Mutating an antibody Fv against tRNA 2-thiouridine synthesizing protein A

The target is tRNA 2-thiouridine synthesizing protein A from the Terrabacteria group, possibly a single domain of it: MKNKVILVSSDQLGAGDKELGETILETFFTLLKQREEKPVAIFCMNRGVLTMTDESLISVHLRELADQGVPVLACKTCVEYYKIQDQLTSGELSSMNKFIELASKYDILTIS

The starting Fv, numbered sequentially along each chain: VH: EVQLVESGGGLVQPGKSLKLSCEASGFFLEFFRMHWVRQAPGRGLESVAYINSRGYRIKYADAVKGRFTVSRDNAKNLLFLQMNILKSEDTAMYYCARLSERSAYWGQGTMVTVSS VL: DIQMTQSPSSLPASLGDRVTINCQASQDIKSYLNWYQQKPGKAPKLLIYYANKLADGVPSRFSGSGSGRDSSFTISSLESEDIGSYYCQQSLGRFFTFGPGTKLEIK

Here is the predicted structure of the unmutated complex.
């Protein structure tokens, strides 16, 4: 994980049953926060920014990862599109330029 | 601006049913969990029901389980509370609320009075 | 469910006083604790979130503190518009619960 950026482009892990997809995505972050080796950053875009809201069960785990020093970054355009600025529990607003910078230096693990 | 408008309250007899509606505007209901909160006259706030943004995670207060059903129609920006087998202790102002860690939006409430 | 208690239930105070309201949870809720103000005939208004953060547009005379099971809410200098009822609310679980409320009155 130490050389990877996790791209969260969906609020589900995999296209399919939405409750299952949300559950296994939560499991992924629950296990990730327990590992010693952490990703360089977590970058959320498109529907992935919904995981950063307090409505999402995943946001608790993202907050804990942020508290452990993992940057959690949100696509500003996406947050504005969904009108969720006042719902973000953790993380920072960021840009496509920042994502490209990260992708030029690190491997990308995509969750879609 | 965010607005929530409750309707469907009134005077009903014990054992009867009533359906409350809440119309949301100024935001996309489909991205927000929603709450019903009630307040009996002269009493404090009591959470009645919670429903997640997609409508498949639901919780109720113990006092209303099995009698009340919360539902949502995200396409129409509507939230509902079906209240069956009403009791006098259900008499309260019922609020539709969008409650989050950082913000809270409440309707003005709709009064439900359960009396014979 | 997480049970919330508050003290005092009624609080007479004079303008300019420092006012403190206490809240207790039946279990550890970390910092997942909000404070609301409710004026007669009105819906509640969020004042404090995540134990100690001011909601947008809320005056700095309002503050909150605490974590775990015990939290407090303070008005540093009471103003006439602060009259109303105050509620703590845990936000740890998906099903929120409220304290019984504190009625703040000018004596």
């Amino acid at each position: 994980m130490k050389n990877k950026v996790i791209l969260v482009s969906s609020d589900q892990l995999g296209a399919g049953d939405k409750e299952l997809g949300e559950t296994i995505l939560e499991t992924f972050f629950t296990l990730l926060k327990q590992r010693e080796e952490k990703p360089v950053a977590i970058f959320c875009m498109n529907r992935g920014v919904l995981t950063m809201t307090d409505e999402s069960l995943i946001s608790v785990h993202l907050r804990e990862l942020a508290d452990q020093g993992v940057p959690v970054l949100a696509c500003k355009t996406c947050v504005e599109y969904y009108k969720i600025q006042d719902q973000l529990t953790s993380g920072e607003l960021s840009s496509m330029n920042k994502f490209i910078e990260l992708a030029s230096k690190y491997d990308i693990l995509t969750i879609s | 601006e965010v607005q929530l408008v409750e309707s469907g309250g009134g005077l009903v007899q014990p054992g009867k049913s009533l359906k409350l509606s809440c119309e949301a505007s100024g935001f996309f209901l489909e991205f927000f969990r929603m709450h019903w909160v009630r307040q009996a006259p002269g009493r404090g706030l009591e959470s009645v029901a919670y429903i997640n943004s997609r409508g498949y995670r639901i919780k109720y207060a113990d006092a209303v389980k099995g009698r009340f059903t919360v539902s949502r129609d995200n396409a129409k920006n509507l939230l509902f509370l079906q209240m069956n087998i009403l009791k006098s202790e259900d008499t309260a102002m019922y609020y539709c609320a969008r409650l989050s860690e950082r913000s809270a939006y409440w309707g003005q409430g709709t009064m439900v009075t359960v009396s014979s | 469910d997480i049970q919330m208690t508050q003290s005092p239930s009624s609080l007479p105070a004079s303008l300019g006083d420092r006012v403190t309201i206490n809240c207790q949870a039946s279990q550890d809720i970390k910092s997942y604790l909000n404070w609301y103000q409710q004026k007669p005939g009105k819906a509640p208004k969020l004042l404090i979130y995540y134990a100690n953060k001011l909601a947008d547009g809320v005056p700095s005379r309002f503050s909150g503190s605490g974590s775990g099971r015990d939290s407090s809410f303070t008005i540093s200098s009471l103003e006439s518009e602060d009259i109303g009822s105050y509620y703590c609310q845990q936000s740890l679980g998906r099903f929120f619960t409220f304290g019984p409320g504190t009625k703040l009155e000018i004596k």

Every structure and outcome described here is a computed prediction, not a measurement.

The first step is heavy F31Y, in CDR-H1. The starting design has no reliable pose, so Phe31 has no contacts to report. By the model, the mutant is more likely to bind, and it becomes the parent. Tyr31 rests against target Leu50 and Tyr82. Tyrosine keeps the ring and adds a hydroxyl, which may suit a partly exposed hydrophobic patch.

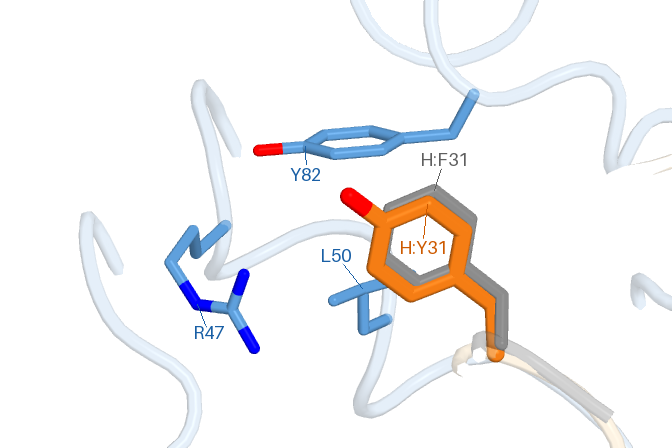
Heavy F31Y near target Arg47, Leu50 and Tyr82, with the old side chain gray, the new one orange and target residues blue. Only one of the repeated predictions is pictured each time, with dashes for its possible hydrogen bonds; the text counts only contacts that most of the models share.

Heavy S100R changes a CDR-H3 serine that hydrogen bonds to target Gln87. The model rates the mutant far less likely to bind, and the parent stays. No dependable pose emerges. Although the target is acidic nearby, arginine may simply be too large for this position.

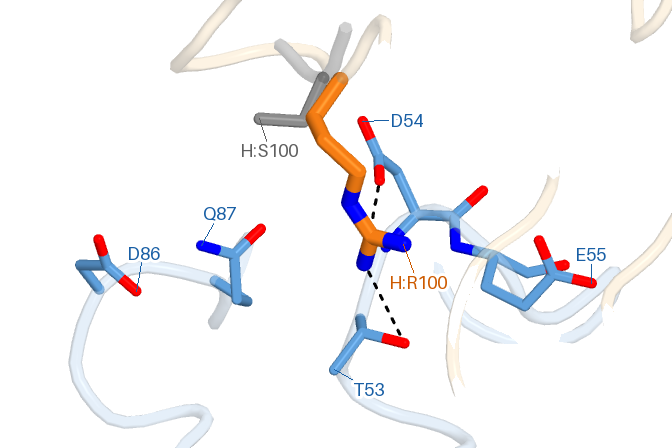
Heavy S100R with target Asp54, Glu55, Asp86 and Gln87.

Next comes heavy R33V + Y105R. Arg33, in CDR-H1, lies against target Asp54 and Glu55, forming a salt bridge with Asp54 and a hydrogen bond to its backbone. Tyr105, in CDR-H3, hydrogen bonds to target Asp86. Binding becomes much less likely in the model, and the pair is dropped. The Fv cannot be placed with confidence. Removing a positive charge from an acidic loop is a plausible cause, but either mutation could be responsible.

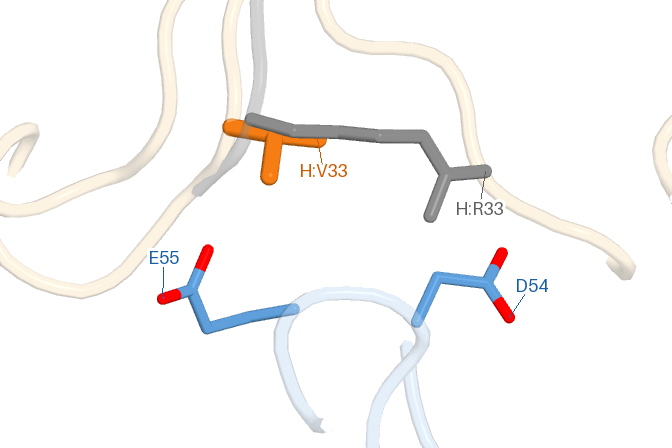
Heavy R33V with target Asp54 and Glu55.

Heavy S100P returns to the serine bonded to target Gln87. This mutant is predicted to be far less likely to bind than the parent and is discarded. Its pose is unresolved. Proline lacks the hydroxyl and constrains the backbone. Together with the arginine result, this suggests that the position needs a small polar residue.

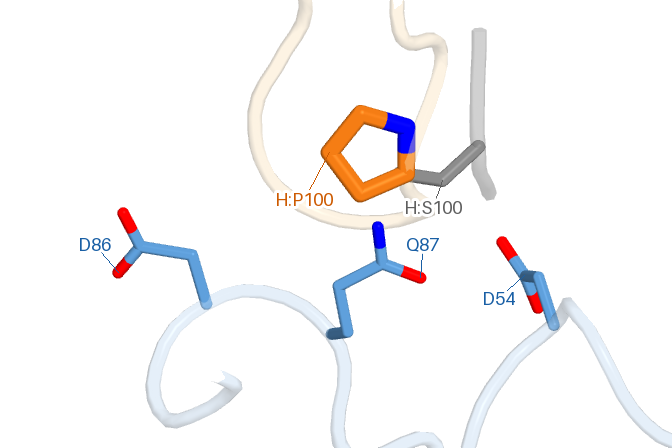
Heavy S100P with target Asp54, Asp86 and Gln87.

Heavy F32M replaces a CDR-H1 ring that leans on target Gln87. The model finds the mutant more likely to bind, making it the new parent. Met32 keeps that contact and also reaches target Ile84, perhaps because a flexible chain follows the loop better than a rigid ring. Elsewhere, heavy Arg57 gains a salt bridge with target Glu19, and light Tyr32 a hydrogen bond to target Arg63. Heavy Arg33 loses its salt bridge with target Asp54 but gains a backbone hydrogen bond to Glu55.

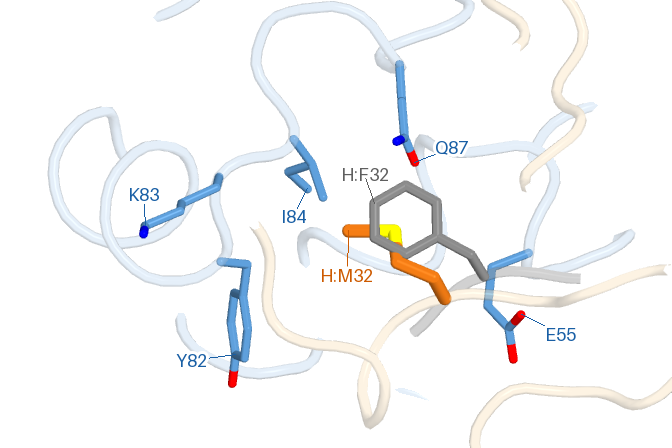
Heavy F32M with target Glu55, Tyr82, Ile84 and Gln87.

Heavy R98K shortens a CDR-H3 residue that forms a salt bridge with target Asp86. By the model, binding is about as likely as before, so the parent is kept. Lys98 only grazes target Gln87, while heavy Arg102 settles against target Asp86 and Gln87, and heavy Tyr31 against target Arg47. The salt bridge appears dispensable, or else these contacts make up for it.

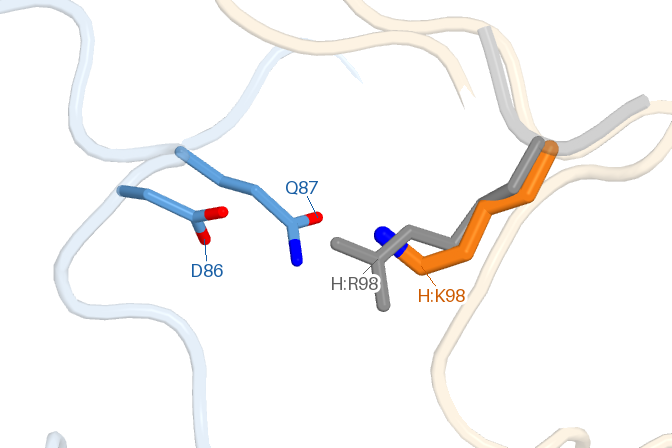
Heavy R98K with target Asp86 and Gln87.

Light F96W enlarges a CDR-L3 ring that only brushes target Asp54. The mutant is far more likely to bind, by the model, and takes over as parent. Trp96 sits firmly against Asp54, so the larger ring probably fills space that phenylalanine leaves open. The gain comes even though heavy Arg98 and Tyr105 both let go of target Asp86.

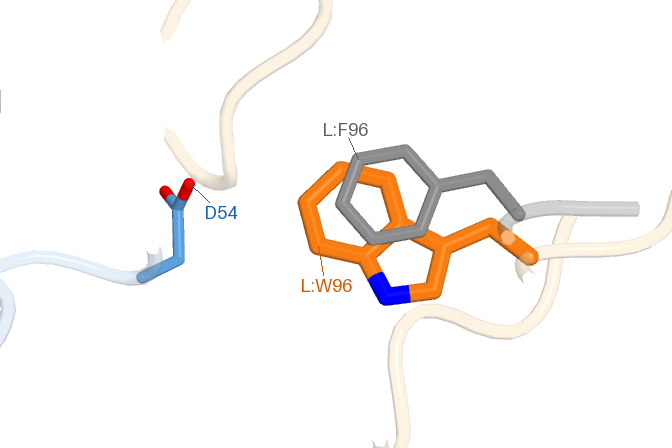
Light F96W with target Asp54.

In CDR-H2, heavy S53D alters a serine that nestles against target Glu55 and hydrogen bonds to it through both side chain and backbone. The prediction is a design less likely to bind, which is not kept. Asp53 retains the backbone bond and gains a salt bridge with target Arg47. However, it loses the side-chain bond and brings negative charge close to target Asp11 and Glu55, which likely outweighs the new pairing.

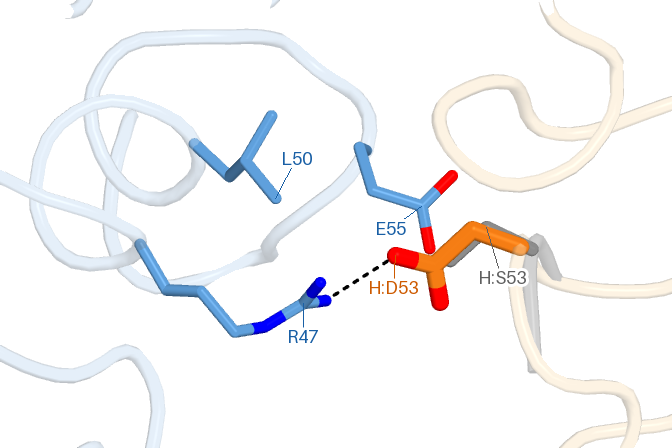
Heavy S53D with target Arg47, Leu50 and Glu55.

Light Y32H changes a CDR-L1 tyrosine that covers target Val60 and hydrogen bonds to Arg63. The model judges binding less likely, and tyrosine stays. His32 hardly reaches Val60 and makes no bond to Arg63, so it seems too short for this helix. Heavy Arg98 and Tyr105 regain their contacts with target Asp86, but that does not rescue the design.

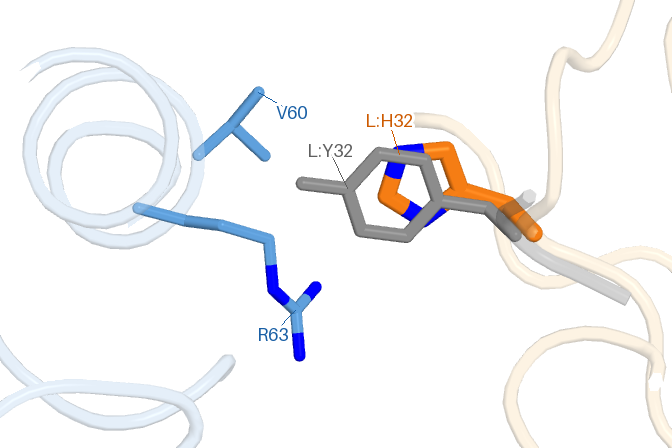
Light Y32H with target Val60 and Arg63.

The next step combines heavy Y56N + light R94F. Heavy Tyr56, in CDR-H2, lies along target Lys18, Glu19 and Glu22 and hydrogen bonds to Glu22. Light Arg94, in CDR-L3, forms salt bridges with target Glu22 and Glu26 and touches Leu57. The double mutant is much less likely to bind in the model and is set aside. It has no trustworthy pose. Both mutations remove partners of the same acidic helix, and their effects cannot be separated here.

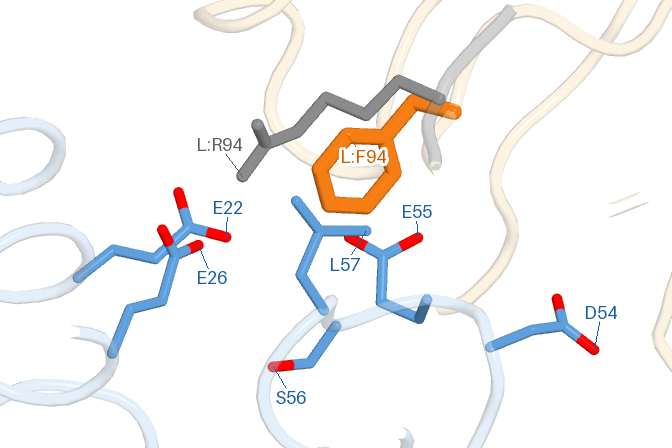
Light R94F, with the variant laid onto the parent's pose, near target Glu22, Glu26 and Leu57.

Heavy S53Q + light Y50Q changes the serine bonded to target Glu55 and a CDR-L2 tyrosine that rests on target Arg63. By the model, the chance of binding falls sharply, and the parent stands. The prediction settles on no clear pose. Glutamine may crowd the serine's site, or the loss of the ring against Arg63 may be what matters.

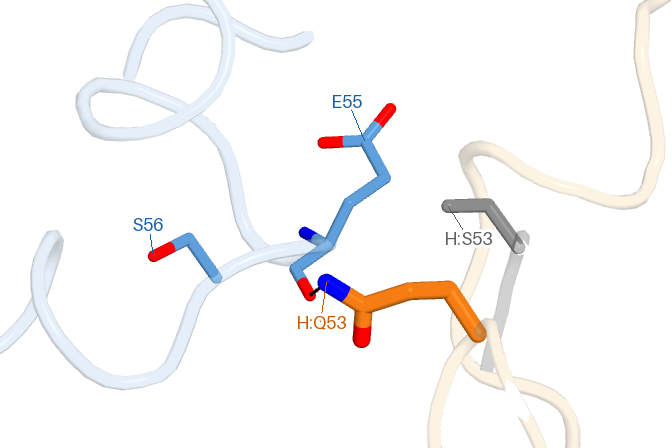
Heavy S53Q with target Glu55 and Ser56.

In heavy Y31N + R57T, the outgoing Tyr31 touches target Tyr82. Arg57, in CDR-H2, lies against target Glu19, forms salt bridges with Glu19 and Glu22, and hydrogen bonds to Thr23 and the Glu19 backbone. The model makes this pair far less likely to bind, so neither is carried forward. The pose shifts: Asn31 hydrogen bonds to the backbone of target Tyr82, and Thr57 makes no lasting contact. Lost aromatic packing and lost reach to the helix could both contribute.

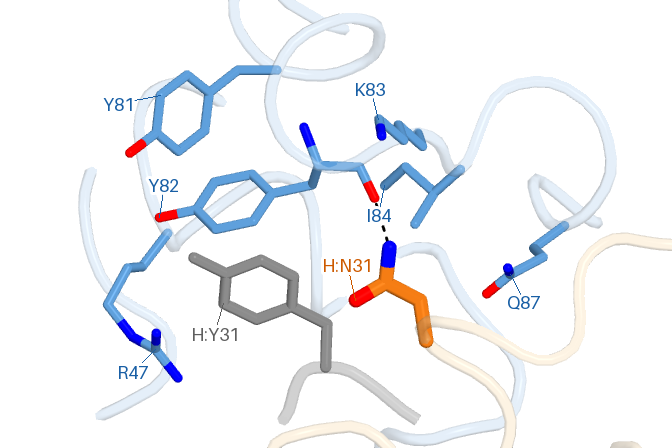
Heavy Y31N with target Arg47, Tyr81, Tyr82 and Ile84.

Heavy E101K reverses a charge in CDR-H3. Glu101 forms a salt bridge with target Arg63, touches Thr89 and hydrogen bonds through its backbone to Asp54. Predicted binding is far less likely, and the mutation is rejected. No reliable pose is found. Lysine would face the positive Arg63, so this spot probably needs an acid even though much of the surrounding target surface is negative.

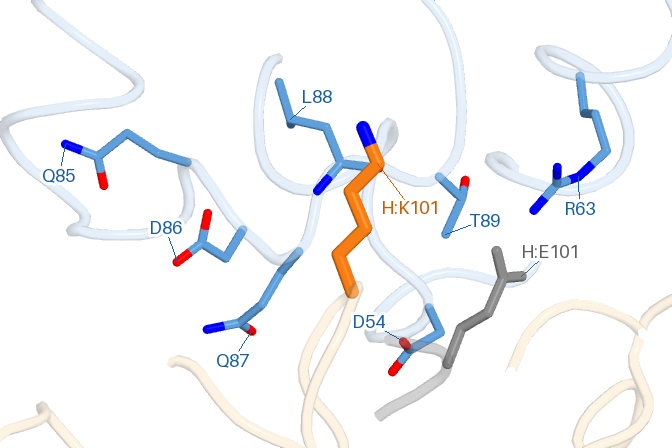
Heavy E101K, with the variant laid onto the parent's pose, near target Asp54, Arg63 and Thr89.

Heavy R33N is tested alone. In the current parent, Arg33 lies against target Asp54, hydrogen bonds to that residue's backbone, and uses its own backbone to bond to Glu55. The mutant comes out much less likely to bind by the model, leaving the parent unchanged. Asn33 keeps the bond to the Asp54 backbone and touches Glu55, but the other contacts go. Heavy Ser53, heavy Arg57 and light Tyr32 also lose hydrogen bonds to the target. A long, positive side chain seems to help seat the Fv on this acidic loop.

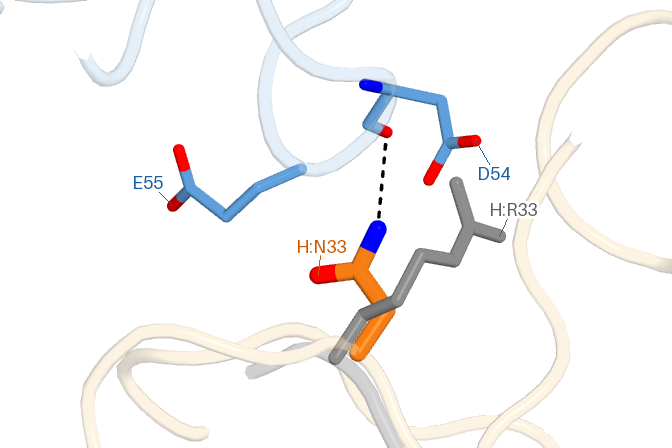
Heavy R33N with target Asp54 and Glu55.

Heavy Y56V removes the ring that spans target Lys18, Glu19 and Glu22, along with its hydrogen bond to Glu22. The model considers the result far less likely to bind, and it is not adopted. Val56 scarcely meets Glu19, and neighboring heavy Arg57 loses much of its hold on the helix. New contacts elsewhere, including a salt bridge from heavy Arg54 to target Glu22, do not compensate. The tyrosine's broad face and hydroxyl probably anchor this edge of the interface.

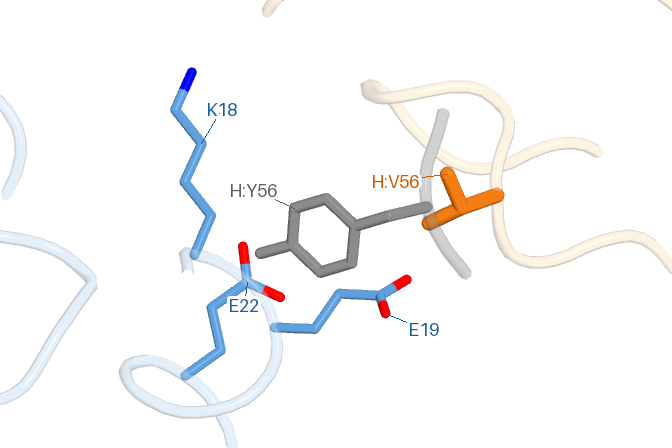
Heavy Y56V with target Lys18, Glu19 and Glu22.

Heavy L99H replaces a CDR-H3 leucine in only faint contact with target Asp54. Binding is predicted to be much less likely, so leucine is retained. The mutant has no settled pose. Target contacts do not explain this, and the leucine may instead support the shape of the loop.

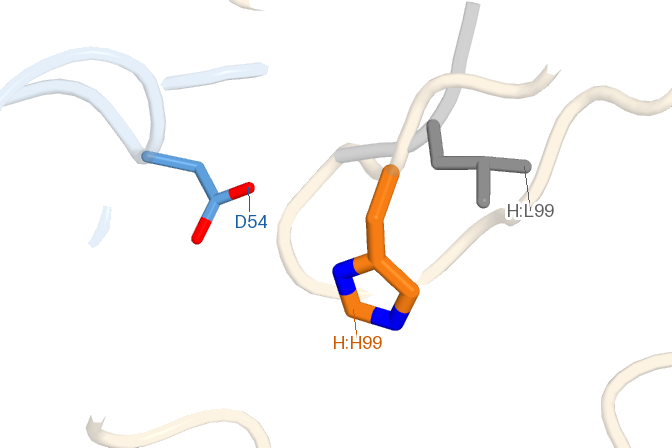
Heavy L99H with target Asp54.

Heavy R54S trims a CDR-H2 arginine that forms a salt bridge with target Asp11, touches Arg47 and sits near the like charges of Lys18 and Arg47. By the model, the mutant is less likely to bind, and the parent remains. Ser54 touches only target Lys18, and heavy Arg57 loses its salt bridge and hydrogen bond with target Glu19. The Asp11 pairing appears to be worth the nearby repulsion.

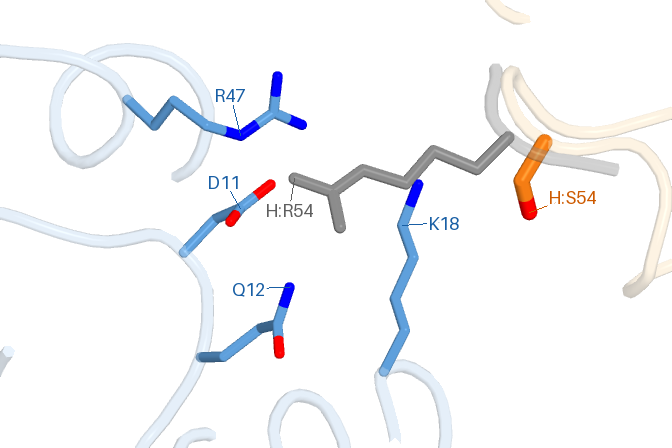
Heavy R54S with target Asp11, Gln12, Lys18 and Arg47.

Heavy R33K + R57H changes the arginine on target Asp54 and Glu55 and the arginine that engages target Glu19, Glu22 and Thr23. The model rates the pair more likely to bind, and it becomes the parent. Lys33 lies against Asp54 and Glu55, forms a salt bridge with Asp54 and keeps the backbone bond to Glu55. His57 makes only a hydrogen bond to Glu22. Lysine may position its charge better, and the salt bridges of Arg57 seem not to be essential, but neither mutation can be credited alone.

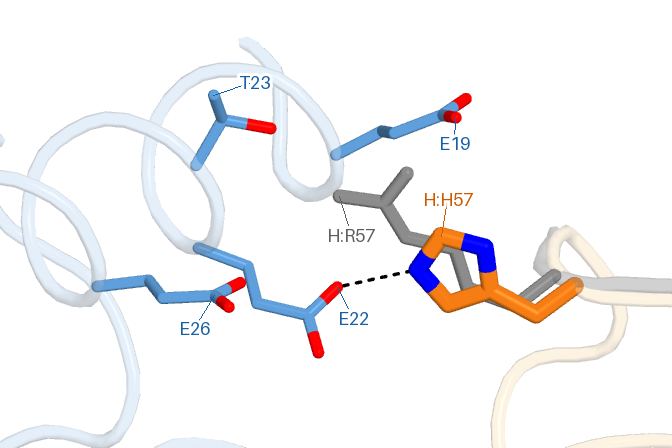
Heavy R57H with target Glu19, Glu22, Thr23 and Glu26.

The best design overall carries heavy F31Y + F32M + R33K + R57H and light F96W. By the model, it is far more likely to bind than the start, and its predicted interface is confident: VH: EVQLVESGGGLVQPGKSLKLSCEASGFFLEYMKMHWVRQAPGRGLESVAYINSRGYHIKYADAVKGRFTVSRDNAKNLLFLQMNILKSEDTAMYYCARLSERSAYWGQGTMVTVSS VL: DIQMTQSPSSLPASLGDRVTINCQASQDIKSYLNWYQQKPGKAPKLLIYYANKLADGVPSRFSGSGSGRDSSFTISSLESEDIGSYYCQQSLGRFWTFGPGTKLEIK

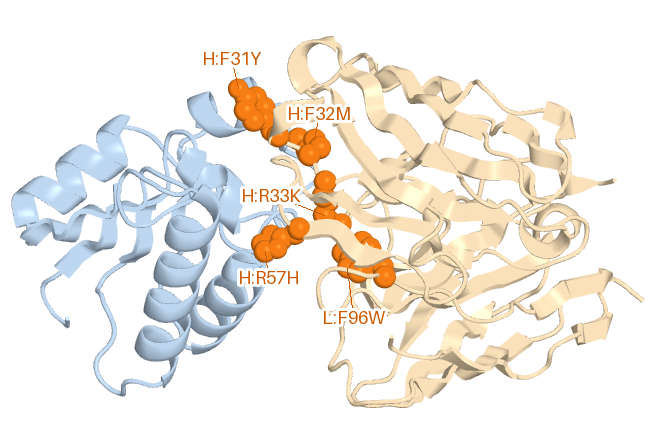
The whole final complex, with the target pale blue, the binder pale orange and the side chains that differ from the start as orange spheres.

The predictions favor a binder built around the target's acidic Asp54 and Glu55 loop. It takes a long, positive side chain at heavy 33, a serine at heavy 53 and a large aromatic at light 96. Beside it, tyrosine at heavy 31 covers target Leu50 and Tyr82, methionine at heavy 32 reaches Ile84 and Gln87, and a small polar residue at heavy 100 bonds to Gln87.

On the target helix bearing Lys18 and Glu22, the predictions favor tyrosine at heavy 56, with arginine at heavy 54 reaching the nearby Asp11. Histidine at heavy 57 and arginine at light 94 also engage target Glu22, although those positions were changed only in pairs. Around target Val60 and Arg63, the favored partners are an acid at heavy 101 and tyrosine at light 32, with light Tyr50 alongside. Contacts with target Asp86 appear optional.

The changes to avoid, by the model, are negative charge beside target Glu55, positive charge facing target Arg63, arginine or proline at heavy 100, a short neutral residue at heavy 33, and smaller side chains at heavy 56 or light 32. Heavy Leu99 is also best kept, despite how little it touches the target.